The target was a TIGR03067 domain-containing protein from Spirochaetia.

Target sequence: MGGGPQSDQETPLVPVPESLEERYLGHWSQGEDSECSISLIIERNDAGELTFRLSGARTAVSGHANATEQWIYLDEVASANFDASAGVLVFRNQGGPDNEPAISECDEKVIVLVPGKR

Starting minibinder: LRRRLRRRLRRRLRRRLFRILMKILIKKGVDINPNLFEVIKKFLTKFAKAILDGKLGEENFEEIMDEAVKDHPDVDKDENIANFRELFRELQQ

Every structure and outcome below is a computational prediction, and none comes from an experiment.

## Round 1: Arg15Tyr and Pro34Tyr

Here Arg15Tyr with Pro34Tyr sharply lowered predicted binding, leaving no reliable pose. In the parent, the starting design, Arg15 on the first helix formed a salt bridge with the target's Glu76, while Pro34 on the second lay against its Trp71 and Arg92. Either lost charge or added bulk could have been responsible.

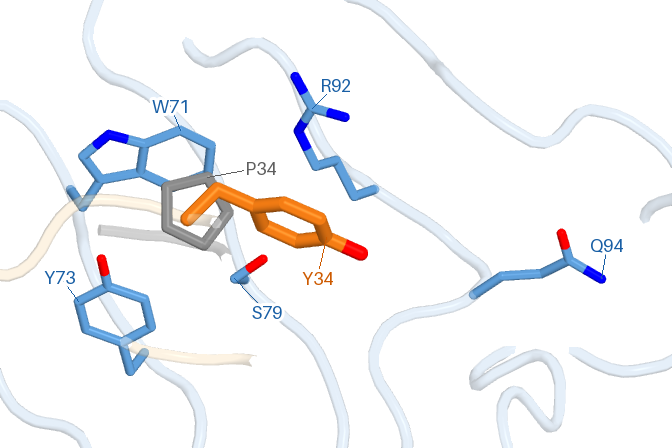
Pro34Tyr near the target's Trp71, Tyr73 and Arg92, with the old side chain gray, the new one orange and target residues blue. Here and below, any dashes link polar atoms that lie close in one sampled model; the description keeps to bonds found in a majority of the models.

## Round 2: Arg10Asn, Arg19His and Lys41Arg

The binder carrying Arg10Asn, Arg19His and Lys41Arg underperformed the parent in predicted binding. His19 still touched the target's His64 but lost the salt bridge to its Asp75, a plausible cost. Arg10 had been marginal, and Arg41 traded packing on the target's Pro97 for a backbone hydrogen bond to Gly96.

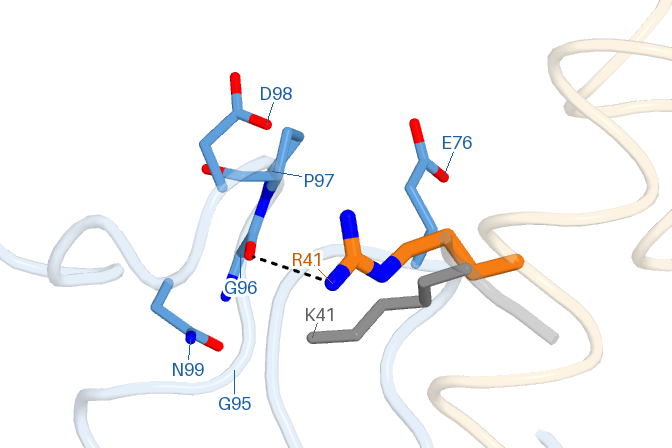
Lys41Arg beside the target's Glu76, Gly96 and Pro97.

## Round 3: Ile32Pro and Lys41Arg

Ile32Pro plus Lys41Arg versus the parent: predicted to be far weaker, with no dependable pose. Ile32, in the loop after the binder's first helix, had packed against the target's Tyr73 and hydrogen-bonded to it through the backbone. Proline lacks an amide hydrogen and restricts the backbone, so it may have disrupted that arrangement.

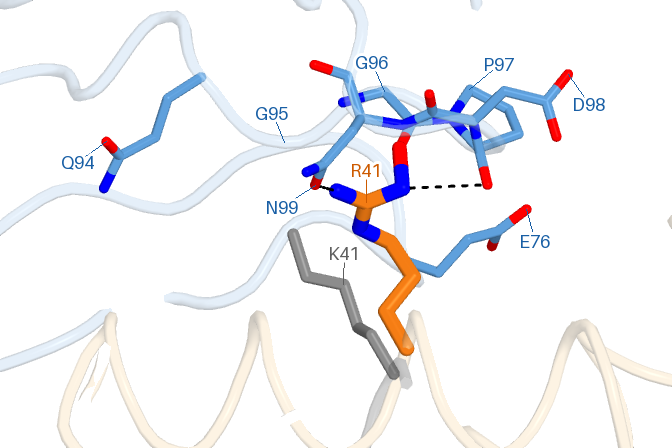
Lys41Arg with the target's Glu76 and Gln94 through Asn99.

## Round 4: Val30Lys

Val30Lys lowered predicted binding, and the model could not place the binder confidently. Val30 had no steady target contact, so the interface offered no explanation. Perhaps valine helped hold the binder's loop in shape.

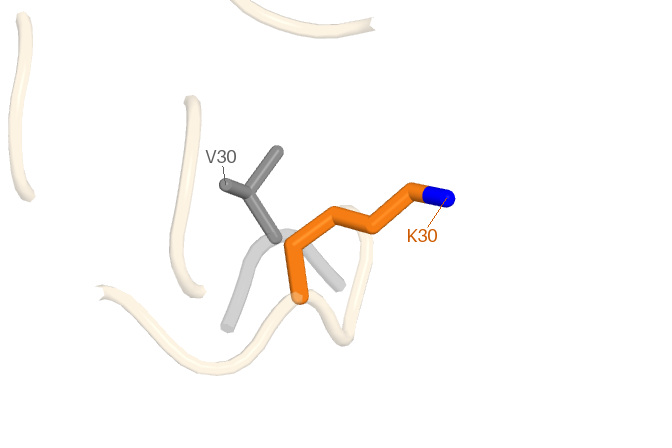
Val30Lys, with no target residue close enough to draw.

## Round 5: Arg14Tyr, Phe37Ser and Lys41Thr

A variant with Arg14Tyr, Phe37Ser and Lys41Thr fell far below the parent in predicted binding and had no reliable pose. The substitutions removed side chains that had paired with the target's Asp98 (Arg14), covered its Tyr73 and Glu76 (Phe37), and reached its Glu76 and Pro97 (Lys41). Their individual costs could not be separated.

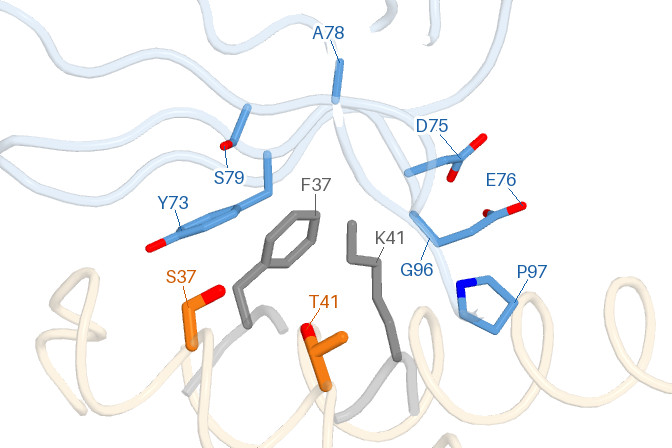
Phe37Ser and Lys41Thr near the target's Tyr73, Glu76 and Pro97.

## Round 6: Phe37Tyr

Phe37Tyr against the parent: stronger predicted binding. The ring, on the binder's second helix, still packed against the target's Tyr73 and Glu76, and the residue now hydrogen-bonded to the backbone of Asp75 and Ala78. The added hydroxyl probably found polar partners without sacrificing aromatic packing. This design became the parent.

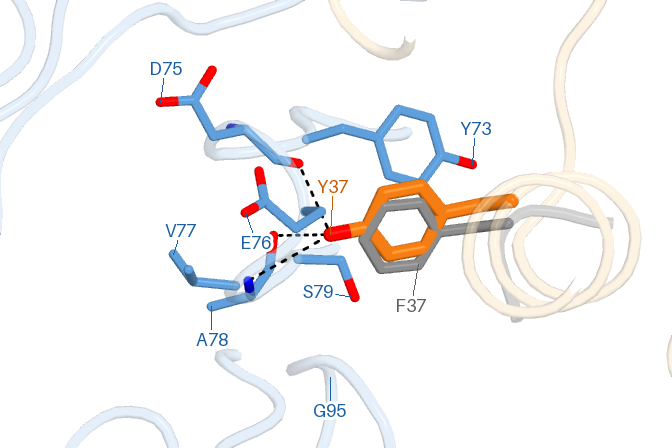
Phe37Tyr among the target's Tyr73, Asp75, Glu76 and Ala78.

## Round 7: Arg15Glu and Asn33Asp

Here Arg15Glu with Asn33Asp reduced predicted binding. Arg15 had formed salt bridges with the target's Asp75 and Glu76, whereas Glu15 only grazed Glu76. Asp33 kept the backbone hydrogen bond to the target's Tyr73. Placing an acid beside an acidic patch seemed the likelier problem, even though the binder's Arg14 picked up a bridge to Glu76.

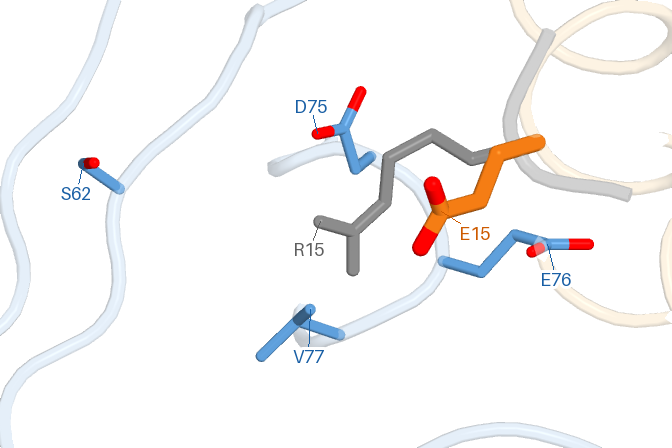
Arg15Glu beside the target's Asp75 and Glu76.

## Round 8: Pro34Ala

The binder carrying Pro34Ala was predicted to bind far less well than the parent. Alanine still touched the target's Trp71, and a distant salt bridge from the binder's Lys23 to the target's Glu49 disappeared. These contacts hardly explained so large a drop. Proline's rigidity may have mattered for setting up the second helix.

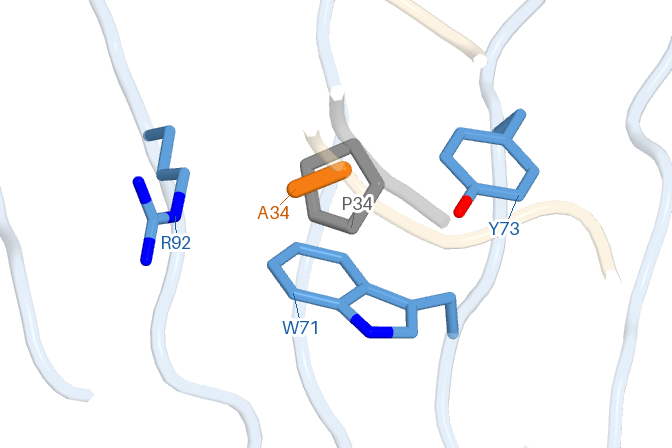
Pro34Ala near the target's Trp71, Tyr73 and Arg92.

## Round 9: Val30Lys, Asp31Glu and Ile32Pro

Val30Lys, Asp31Glu and Ile32Pro versus the parent: far weaker in prediction, with no trustworthy pose. Asp31 had only brushed the target's Thr68. Val30Lys had already hurt alone, and proline again replaced the loop residue that held the target's Tyr73, so little could be concluded about Glu31.

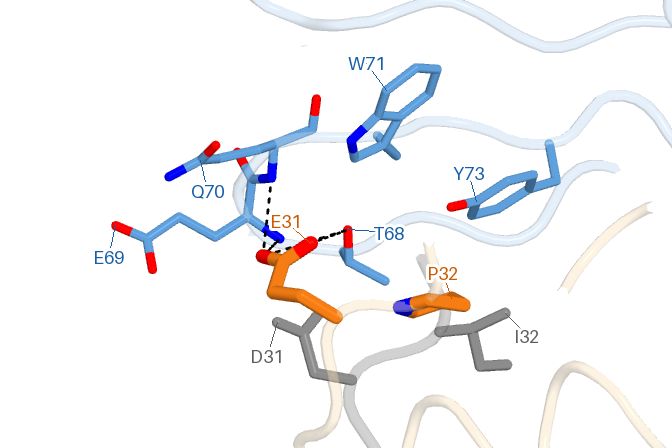
Ile32Pro and Asp31Glu near the target's Thr68, Trp71 and Tyr73.

## Round 10: Phe18Leu and Pro34Phe

Phe18Leu with Pro34Phe lowered predicted binding steeply. Leu18 still lay against the target's Asp75 and Glu76, and Phe34 reached its Arg92 as well as Trp71. However, the binder's Tyr37 and Lys41 both stopped packing on the target's Glu76, suggesting that the second helix had shifted.

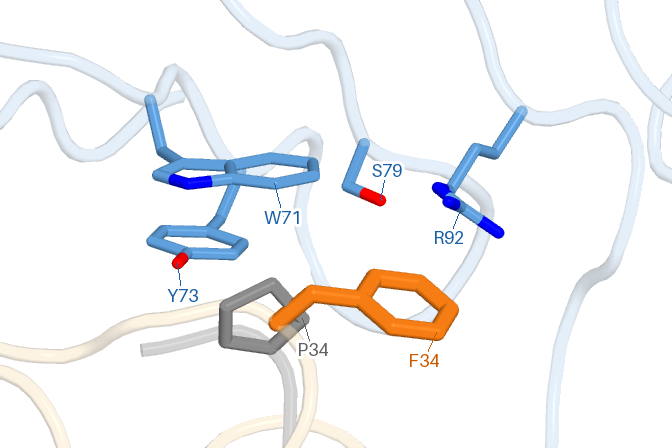
Pro34Phe beside the target's Trp71 and Arg92.

## Round 11: Phe18Ser and Lys41Tyr

A variant with Phe18Ser and Lys41Tyr trailed the parent badly in predicted binding, and its pose was uncertain. Phe18 had covered the target's Asp75 and Glu76, while Lys41 had packed on Glu76 and hydrogen-bonded to the Gly95 backbone. A small serine and a rigid, uncharged tyrosine were probably poor stand-ins around this acidic loop.

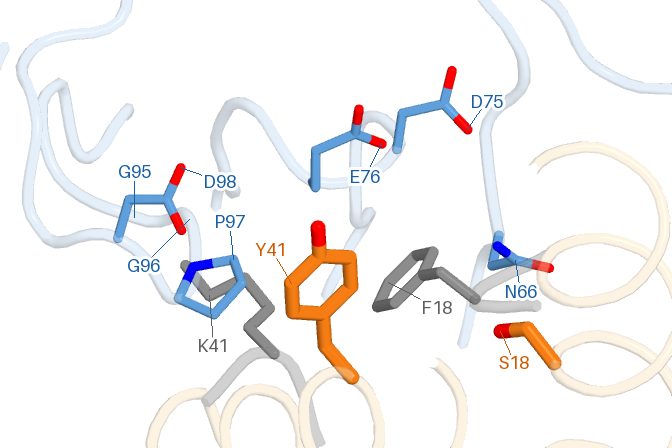
Lys41Tyr and Phe18Ser around the target's Asp75, Glu76 and Gly95.

## Round 12: Arg15Pro and Ile26Thr

Arg15Pro plus Ile26Thr against the parent: much weaker predicted binding. Pro15 touched the target's Glu76 but lost the salt bridges to it and Asp75, and may also have bent the binder's first helix. Thr26, like the isoleucine before it, only skimmed the target's Asn66.

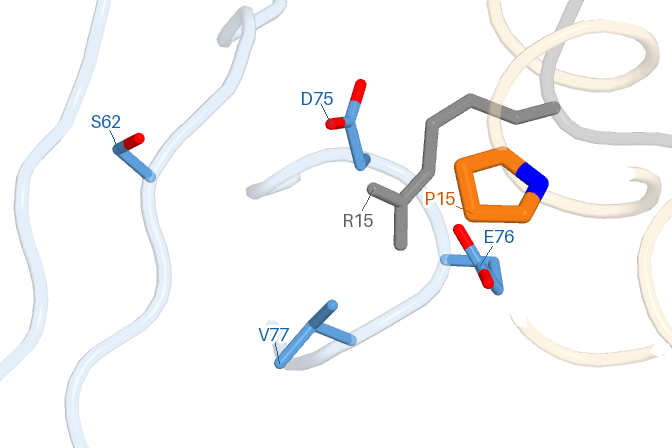
Arg15Pro near the target's Asp75 and Glu76.

## Round 13: Asp31Glu and Lys41Arg

Here Asp31Glu with Lys41Arg raised predicted binding. Glu31 remained at the fringe, near the target's Thr68. Arg41 kept the packing on the target's Glu76 and hydrogen-bonded to its backbone instead of Gly95's, while the binder's Arg15 gained a backbone partner in the target's Ser62. Arginine's long, donor-rich side chain may have suited this site, though neither substitution was tested alone. Both were carried forward.

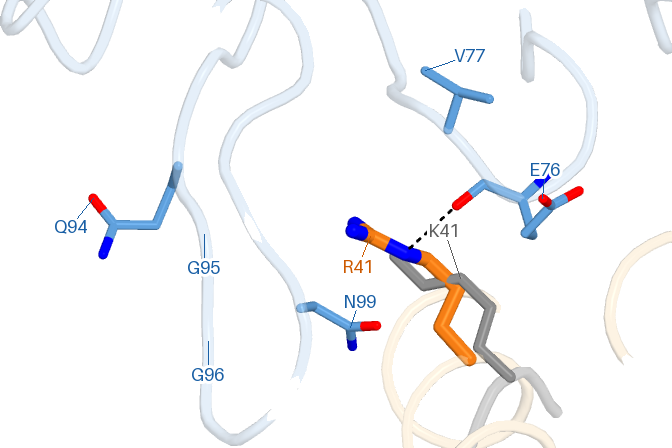
Lys41Arg beside the target's Glu76, Gln94 and Gly95.

## Round 14: Arg15His, Glu31Ile and Thr45His

The binder carrying Arg15His, Glu31Ile and Thr45His underperformed the new parent in predicted binding. His15 hydrogen-bonded to the target's Glu76, but the salt bridges and the Ser62 bond were gone, consistent with a shorter, mostly neutral side chain. Ile31 made no steady contact, and His45 exchanged a hydrogen bond to the target's Asn99 for packing on Pro97.

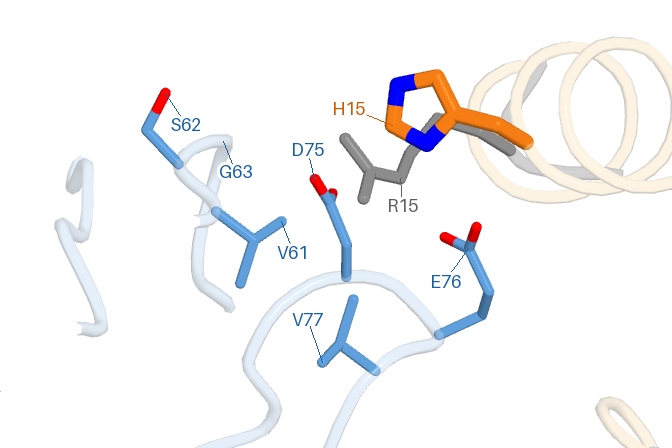
Arg15His near the target's Ser62, Asp75 and Glu76.

## Round 15: Arg19Gln, Ile26Trp and Pro34Phe

Arg19Gln, Ile26Trp and Pro34Phe versus the parent: weaker predicted binding. Gln19 lost arginine's hold on the target's His64 and its salt bridge to Asp75, and Trp26 no longer packed on the target's Asn66. Phe34 added contacts with the target's Arg92 and Tyr73, but the combination still fell short.

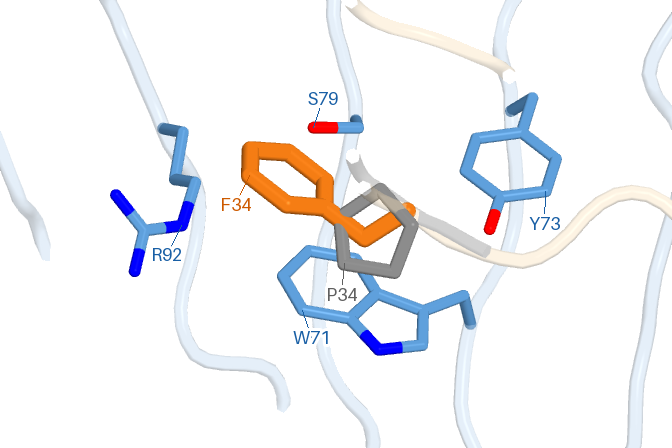
Pro34Phe among the target's Trp71, Tyr73 and Arg92.

## Round 16: Ile32Leu and Arg41Gln

Ile32Leu with Arg41Gln kept predicted binding about steady, and the parent was retained. Leu32 still packed on the target's Tyr73, though without the backbone hydrogen bond. Gln41 lost its packing on the target's Glu76 but kept the bond to that residue's backbone, suggesting that a positive charge was not essential here.

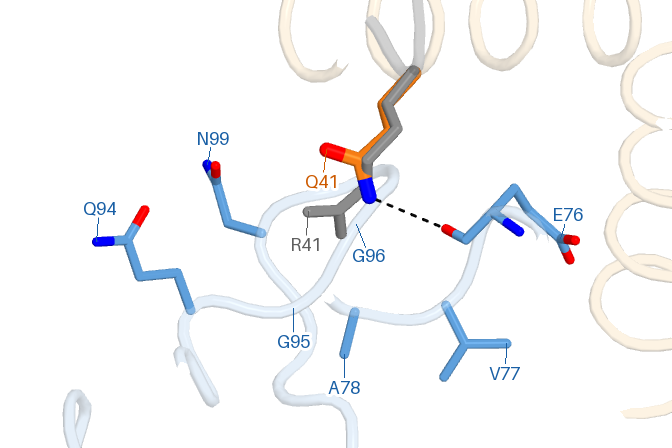
Arg41Gln near the target's Glu76, Gln94 and Asn99.

## Round 17: Met22Ile, Tyr37Phe and Asp74Gly

A variant with Met22Ile, Tyr37Phe and Asp74Gly outperformed the parent in predicted binding and replaced it. Ile22 packed on the target's Tyr73 as well as Asn66, and the binder's Ile26 gained contact with Tyr73 and Thr68. Phe37 gave up tyrosine's hydrogen bonds but added packing on the target's Val77. Binder position 74, in a loop, had no steady target contact before or after. Closer hydrophobic packing may have driven the gain, but no substitution was isolated.

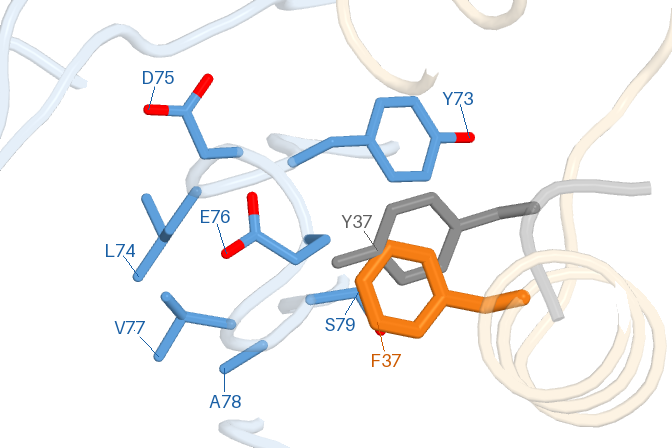
Tyr37Phe against the target's Tyr73 through Ser79.

## What this target wants

The best design came from round 17 and was predicted to bind far better than the start, with a confidently modelled interface. It carried Met22Ile, Asp31Glu, Lys41Arg and Asp74Gly, while position 37 had returned to phenylalanine.

Final sequence: LRRRLRRRLRRRLRRRLFRILIKILIKKGVEINPNLFEVIRKFLTKFAKAILDGKLGEENFEEIMDEAVKDHPGVDKDENIANFRELFRELQQ

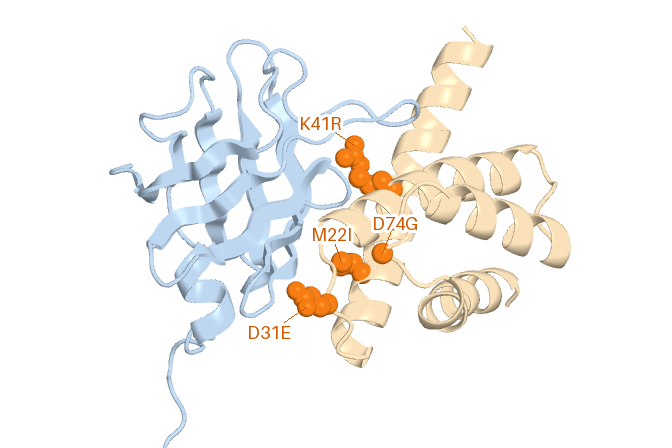
The final complex, with the target pale blue, the binder pale orange and side chains that differ from the start as orange spheres.

The predictions favored a binder that met the target's acidic Asp75 and Glu76 with arginines at positions 15 and 19, alongside Phe18. Around the target's Tyr73, they favored hydrophobic side chains at binder positions 22, 26 and 32 and an aromatic ring at 37. Tyrosine won the only isolated comparison there, although the best design used phenylalanine. Proline was preferred at binder position 34, against the target's Trp71, and a long hydrogen-bond donor such as arginine or glutamine suited 41, near the Glu76 backbone.

The clearest substitutions to avoid were Pro34Ala and Val30Lys, each unfavorable alone. On the evidence of combined changes, the predictions also argued against replacing Arg15 or Arg19, shrinking Phe18 or the ring at 37, and putting proline at binder position 15 or 32.